# Nanobody design review: 30S ribosomal protein S8

The target is 30S ribosomal protein S8 from Candidatus Parvarchaeota.

Target sequence: MTDQVSNALNVIFTSKISAKKECIITPMSNFILKILDIMNKGGYIDKYEVINDARGGFIKVTMNENLNKCKSIRPRLPVKINEIQKYEERFLPAIGFGMLIISTSKGLMTNAEARQNGIGGNLIAYVY

Starting nanobody, numbered sequentially along the chain: EVQLVESGGGLVQAGGSLRLSCVASGIDVEDANLAWYRQPPGNERDWVATIVLSSTSYADSVKGRFTVSRDNAKNTLYLQMNSLEPEDTATYYCWDHDNKIWGQGTLVTVSS

Folding the sequences together gives this model.
Amino acid sequence: MTDQVSNALNVIFTSKISAKKECIITPMSNFILKILDIMNKGGYIDKYEVINDARGGFIKVTMNENLNKCKSIRPRLPVKINEIQKYEERFLPAIGFGMLIISTSKGLMTNAEARQNGIGGNLIAYVY
Amino acid sequence: EVQLVESGGGLVQAGGSLRLSCVASGIDVEDANLAWYRQPPGNERDWVATIVLSSTSYADSVKGRFTVSRDNAKNTLYLQMNSLEPEDTATYYCWDHDNKIWGQGTLVTVSS
Repeated sequence: MTDQVSNALNVIFTSKISAKKECIITPMSNFILKILDIMNKGGYIDKYEVINDARGGFIKVTMNENLNKCKSIRPRLPVKINEIQKYEERFLPAIGFGMLIISTSKGLMTNAEARQNGIGGNLIAYVY
Repeated sequence: EVQLVESGGGLVQAGGSLRLSCVASGIDVEDANLAWYRQPPGNERDWVATIVLSSTSYADSVKGRFTVSRDNAKNTLYLQMNSLEPEDTATYYCWDHDNKIWGQGTLVTVSS
């Protein structure tokens, strides 16, 4: 499972540095789909589409120029609400730039959303 | 247990419209990876549309004519089919990807 997230984000990043317009993510999972949904809403990918073909389906990600890097955070680090800034400084290039994806009791969300909800969780990925 | 029940099929003239419903129980359609498939007479099931999170996707043959949506309060998946053609004649199924559950199907017949 955790390898699937790392693999998916690595495919996206590798596709970005190769200047590809699209990339294919397989196998799909709800966890990966939620991460892609967050990246899409943050403007780091243009869209993601689930294509159900005879082989059981895959995810097509349409790239854009806003993404510079994305990577799974390993190990999954627990983070309290008052620790979010520490990890933003560790993983993101500047304050207010990029996002952390955090798994919380209310679901996957960004560091900004976690602050707004007053909730911590486990670090999943960074995107900028 | 997960159940999916389709309804709304029937006979419709070419160029007409029809809305199919798929009522779910045992899952929340808001959180589910759901799809519509169709099986034309004597053929295999073909993918039609998928809705998951904020994403919808469609087979090329139905793009611009069909719209998938859901009503979370009614726990129901919809397929709005416009500009129907005789080639759209099929039994339509809803599909829950995660639980591998099919509905019973609803027959749509498009007459020329």

All structures and outcomes here are computed predictions, untested by experiment.

## Trial 1: S54->Q

Think of S54->Q as a predicted downgrade to binding. In the binder's CDR2, S54 hydrogen bonds to D37 on a target helix. Glutamine can also donate a hydrogen bond, but the variant has no reliable pose, perhaps because the longer side chain overshoots its partner. S54 stays.

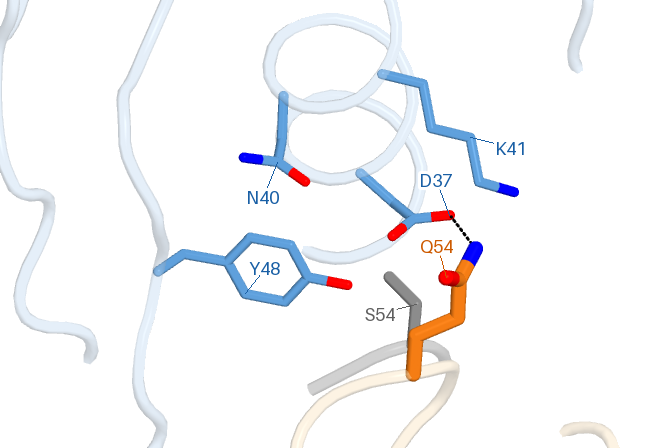
S54->Q near target D37, N40, K41 and Y48, with the old side chain gray, the new one orange and target residues blue. Throughout, dashed lines are the polar contacts of just the one model drawn; the description keeps to bonds found in a majority of the models.

## Trial 2: D98->N

Here's my read on D98->N: probably a gain in predicted affinity. This CDR3 position hydrogen bonds to target N30 both before and after. Asparagine keeps aspartate's size while dropping the charge and adding a donor, which may suit a neutral amide partner better. N98 enters the working design.

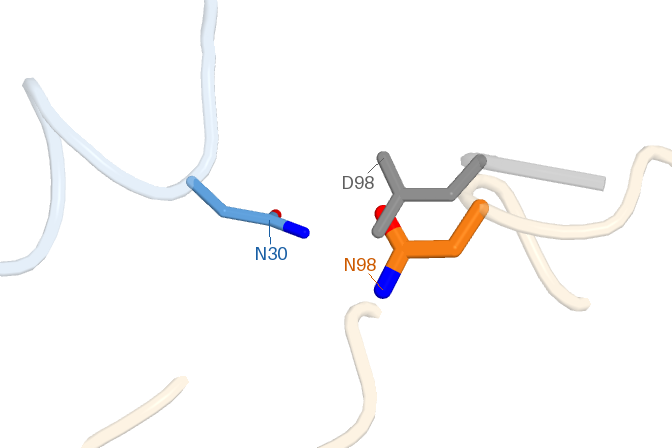
D98->N beside target N30.

## Trial 3: V52->T

Predicted binding with V52->T worsens sharply. The binder's V52, in CDR2, rests against target L33 and V50, and with threonine the complex cannot be placed with confidence. The two side chains are nearly the same shape, so the likely cost is a hydroxyl in a hydrophobic contact. Valine remains.

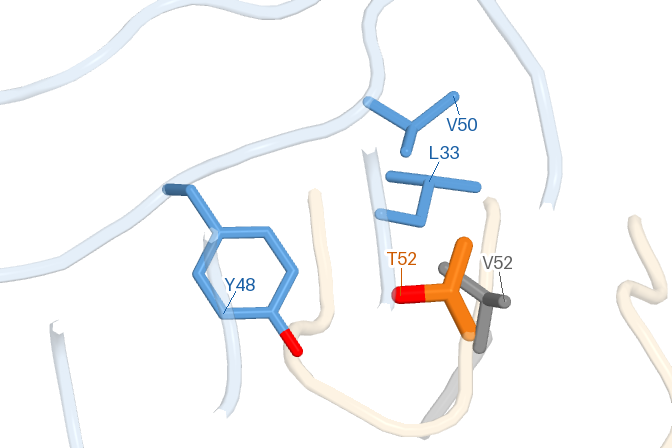
V52->T laid onto the earlier design's pose, with target L33, Y48 and V50.

## Trial 4: N33->Q

With N33->Q in place, predicted binding rises. The binder's N33, in CDR1, only grazes target M28 and L33. Glutamine's contacts are also faint, but they extend to target N30, V50 and N52. The extra methylene plausibly brings the amide closer to the target surface. Q33 is carried forward.

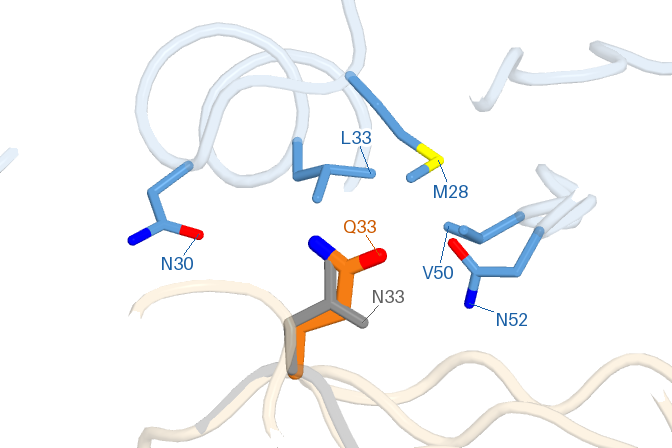
N33->Q among target M28, N30, L33, V50 and N52.

## Trial 5: T50->H

Think of T50->H as an expected upgrade to binding. In CDR2, histidine does what threonine did, lying against target V50 and hydrogen bonding to target N52. The new contacts appear at the binder's Q33, which now hydrogen bonds to target N30 and the backbone of M28, and packs against target L33. The ring may help by settling that glutamine into position. The working design takes H50.

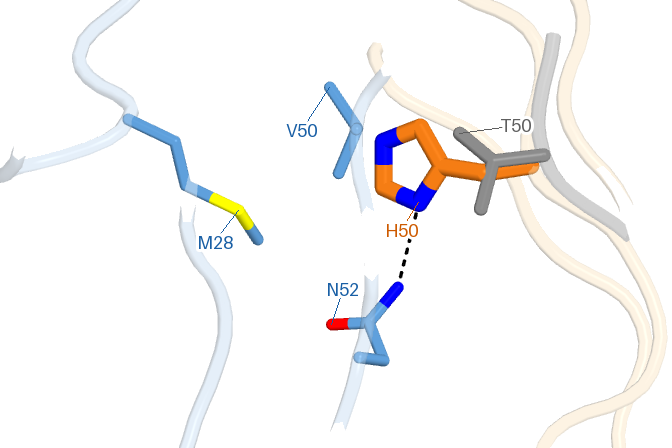
T50->H with target M28, V50 and N52.

## Trial 6: D31->P

Here's my read on D31->P: probably no real difference in modelled affinity. Neither aspartate nor proline makes a lasting contact with the target from this CDR1 position, which may be why losing a charge and stiffening the backbone matter so little. The working design keeps D31.

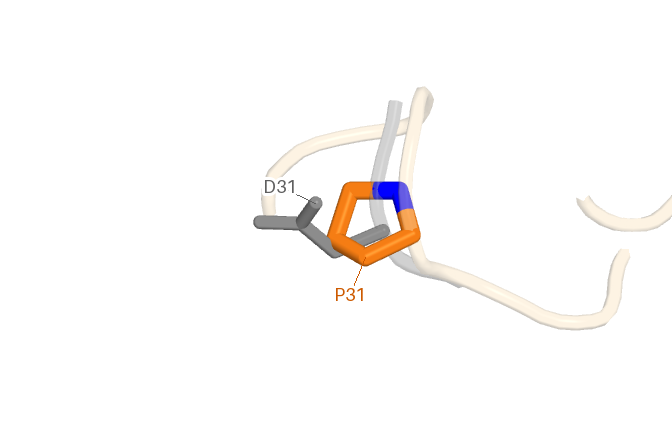
D31->P, with no target residue close enough to draw.

## Trial 7: S57->F

Computed binding with S57->F worsens greatly. The binder's S57, in CDR2, sits against a target strand, touching E49 and hydrogen bonding to the backbone of V50. Phenylalanine yields no dependable pose. Its ring has no hydroxyl and is probably too bulky for so close an approach, so serine stays.

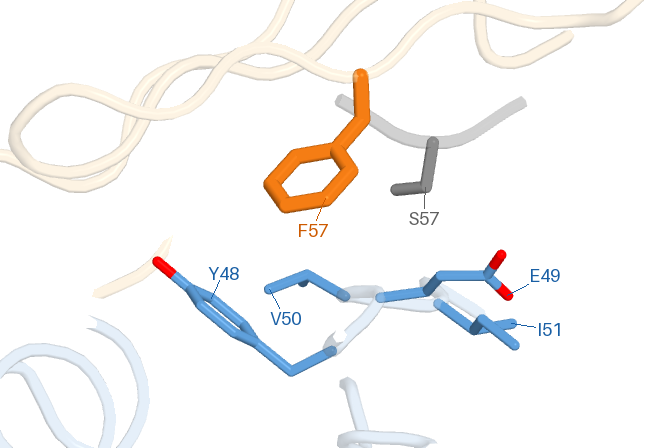
S57->F beside target Y48, E49, V50 and I51.

## Trial 8: S55->N

With S55->N in place, predicted binding falls steeply. S55 in CDR2 meets the same target strand, packing against Y48 and hydrogen bonding to its backbone. Asparagine is polar and only modestly larger, yet the pose becomes uncertain, which suggests there is little spare room. S55 is retained.

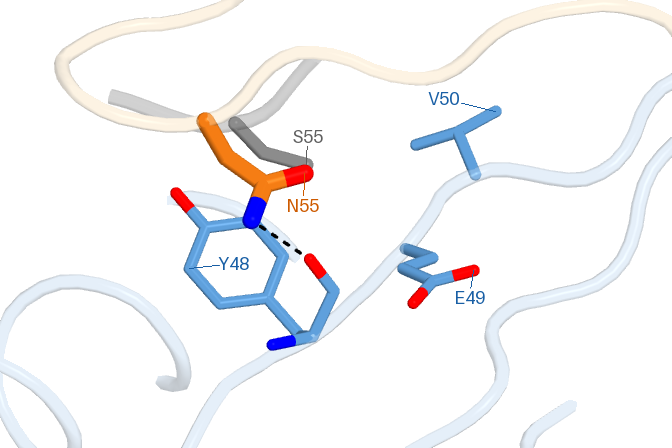
S55->N beside target Y48, E49 and V50.

## Trial 9: N98->I

Think of N98->I as a major predicted downgrade to binding. Isoleucine's side chain cannot make the hydrogen bond that the binder's N98 forms with target N30, and no convincing complex emerges. Aspartate and asparagine both make that bond, so a polar group seems to be needed here. N98 stays.

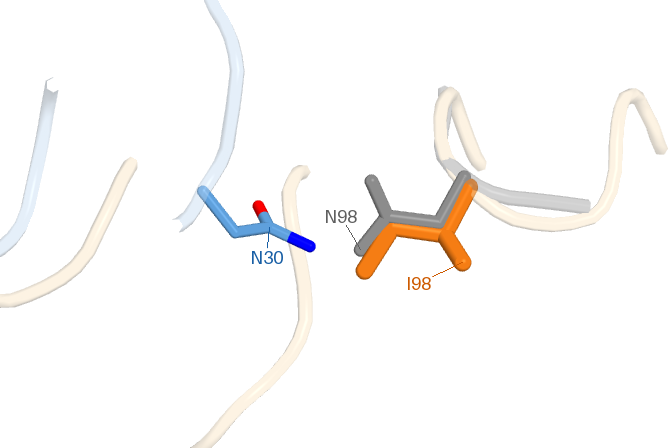
N98->I laid onto the earlier design's pose, with target N30.

## Trial 10: Q33->T

Here's my read on Q33->T: probably a large loss in predicted affinity. The binder's Q33 links the backbone of the target's M28 loop to N30 and L33 on the helix. Threonine leaves the pose unresolved, and its short, branched side chain probably cannot span those partners. Glutamine is kept.

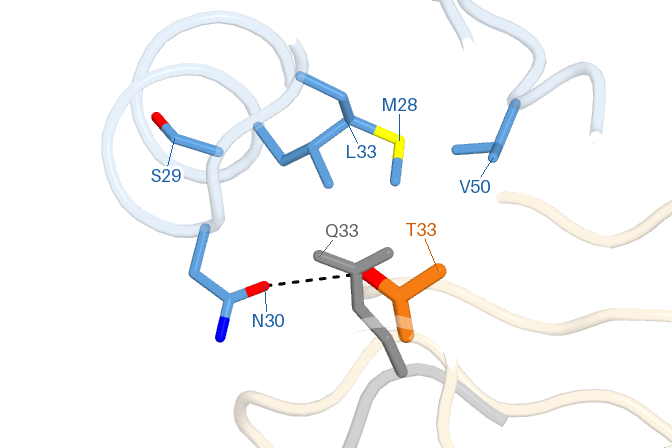
Q33->T near target M28, S29, N30, L33 and V50.

## Trial 11: L53->I

Modelled binding with L53->I worsens severely. The binder's L53, in CDR2, lies along the target helix against L33, K34 and D37. Isoleucine is just as large and similarly hydrophobic, but gives no trustworthy pose. Branching closer to the backbone may spoil the fit or disturb the loop. Leucine remains.

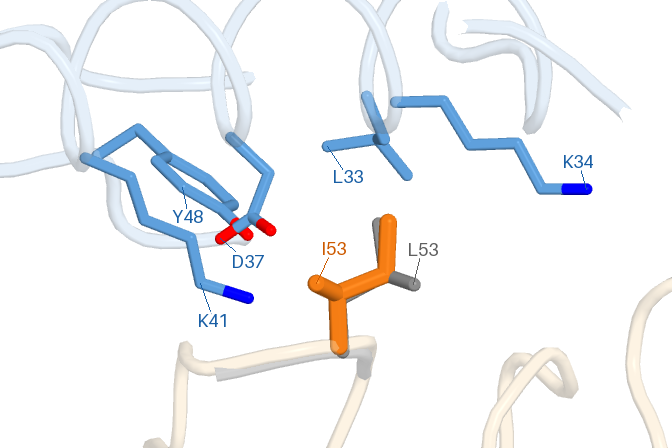
L53->I with target L33, K34, D37, K41 and Y48.

## Trial 12: H50->Q

With H50->Q in place, expected binding falls a long way. The binder's H50 combines packing on target V50 with a hydrogen bond to target N52. Glutamine could in principle do both, yet the variant finds no clear pose. Its flexibility may be a liability where threonine and histidine are more constrained, though the contacts do not settle this. H50 stays.

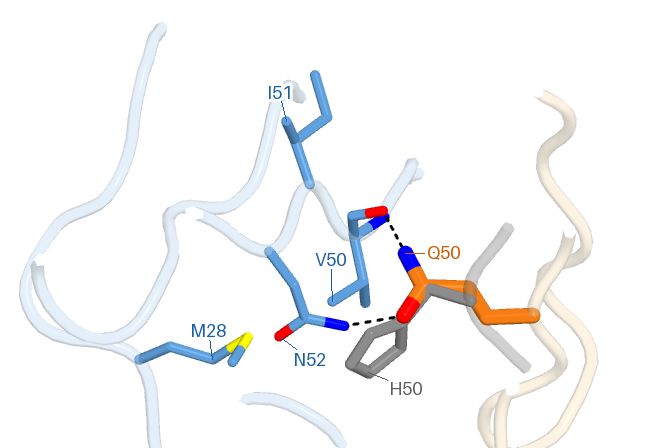
H50->Q with target M28, V50, I51 and N52.

## Trial 13: S55->K

Think of S55->K as a heavy predicted downgrade to binding. A long, charged side chain replaces the serine that nestles against target Y48 and bonds to its backbone, and confidence in the pose is lost. Since neutral asparagine also fares badly, size is a likelier cause than charge alone. The replacement is dropped.

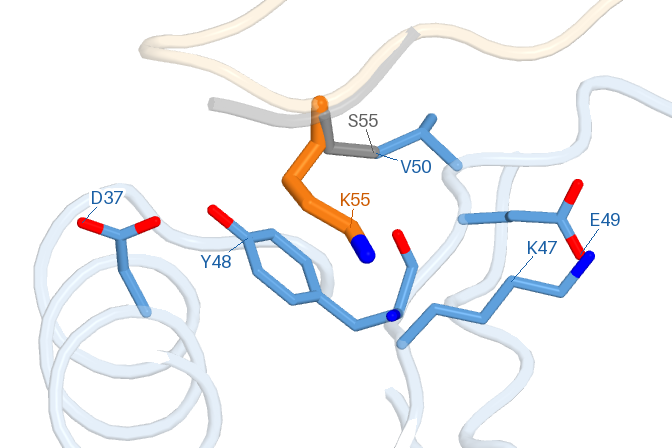
S55->K laid onto the earlier design's pose, with target D37, K47, Y48, E49 and V50.

## Trial 14: H50->D

Here's my read on H50->D: probably a steep loss in computed affinity. Aspartate could accept a hydrogen bond from target N52, but it would trade histidine's packing for a charge beside hydrophobic target V50. No firm pose results. Taken with glutamine, this suggests that hydrogen bonding ability alone is not enough. Histidine is retained.

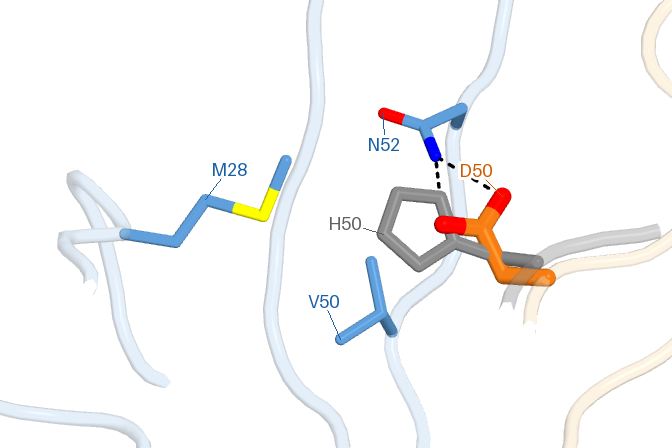
H50->D with target M28, V50 and N52.

## Trial 15: S57->R

Predicted binding with S57->R worsens drastically. Arginine might pair with target E49, which the binder's S57 touches, but the variant has no reliable placement. As with phenylalanine, bulk probably prevents the close approach that lets serine bond to the backbone of target V50. S57 stays.

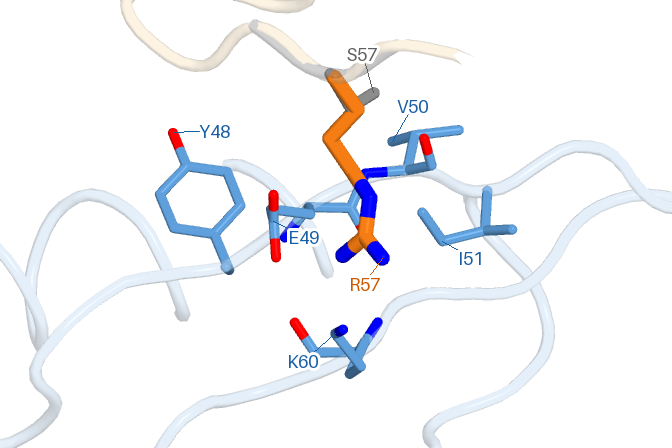
S57->R laid onto the earlier design's pose, with target Y48, E49, V50, I51 and K60.

## Trial 16: S55->Q

With S55->Q in place, modelled binding falls sharply. Serine's packing and backbone hydrogen bond at target Y48 give way to an uncertain pose. Glutamine, asparagine and lysine can all donate hydrogen bonds, and all are larger than serine, which again points to limited space. The working design keeps S55.

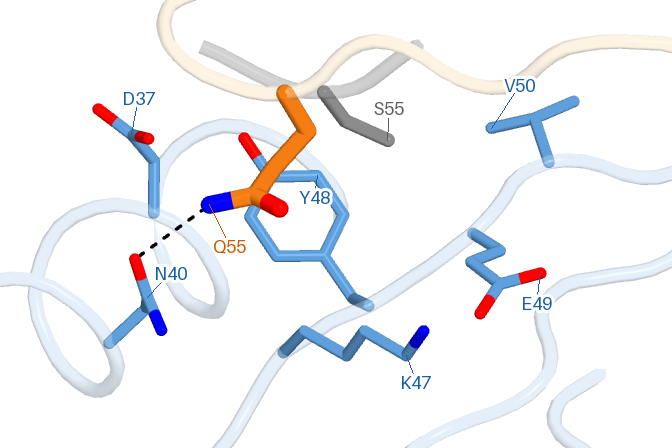
S55->Q near target D37, N40, K47, Y48, E49 and V50.

## Trial 17: Q33->A

Think of Q33->A as a large expected downgrade to binding. Alanine lacks the amide that bonds to target N30 and the M28 backbone, and offers little to pack against target L33. The pose is no longer credible. Glutamine outperforms asparagine, threonine and alanine, all shorter, so reach appears to matter. Q33 remains.

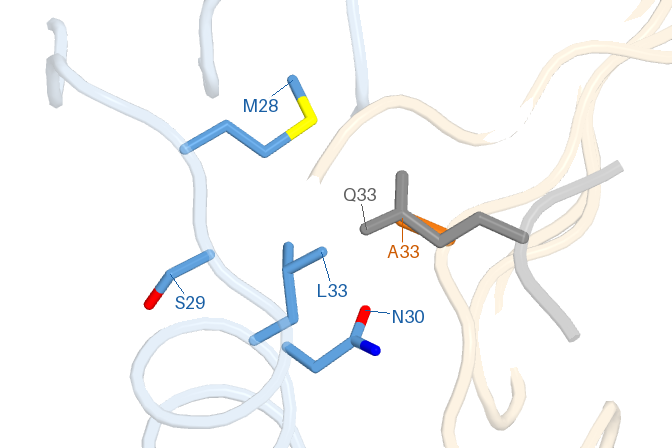
Q33->A near target M28, S29, N30 and L33.

## The design with N33->Q + T50->H + D98->N

The best design overall carries these three replacements. It is predicted to bind far better than the starting nanobody, with a confidently modelled interface.

Final sequence: EVQLVESGGGLVQAGGSLRLSCVASGIDVEDAQLAWYRQPPGNERDWVAHIVLSSTSYADSVKGRFTVSRDNAKNTLYLQMNSLEPEDTATYYCWDHNNKIWGQGTLVTVSS

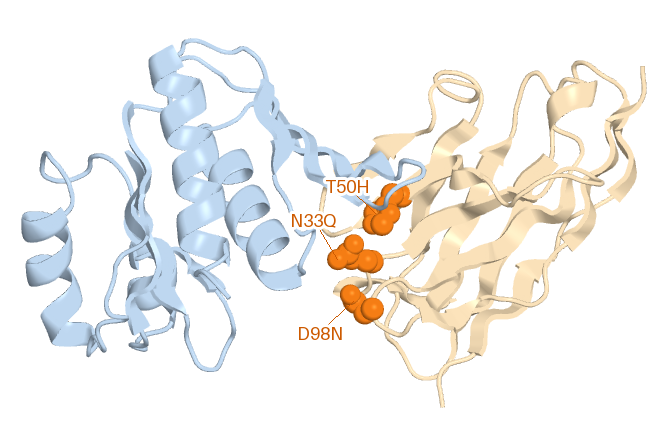
The whole final complex, with the target pale blue, the binder pale orange and the side chains of N33->Q + T50->H + D98->N as orange spheres.

## What this target wants from a binder

Along the target strand from Y48 to N52, the predictions favor serines at binder positions 55 and 57, bonding to the backbone at target Y48 and V50. They prefer histidine at binder position 50, against target V50 and N52, with threonine a weaker option. Framework W47 packs against target I51 and N52, though no trial tests it.

On the target helix, they favor hydrophobic side chains of a particular shape: binder V52 against target L33, and binder L53 against target L33, K34 and D37. Binder S54 supplies a short polar group that bonds to target D37 and, in the final design, Y48.

Around target M28 and N30, they favor neutral amides, with a long one at binder position 33 and a short one at 98. Binder H97, also untested, packs against target M28.

The predictions argue against enlarging the binder's serines at 54, 55 and 57, making 52 polar, shifting the branch at 53, shortening 33, placing glutamine or aspartate at 50, or making 98 hydrophobic. Even conservative replacements can be costly at these contacts, while position 31, which has no steady contact, tolerates proline.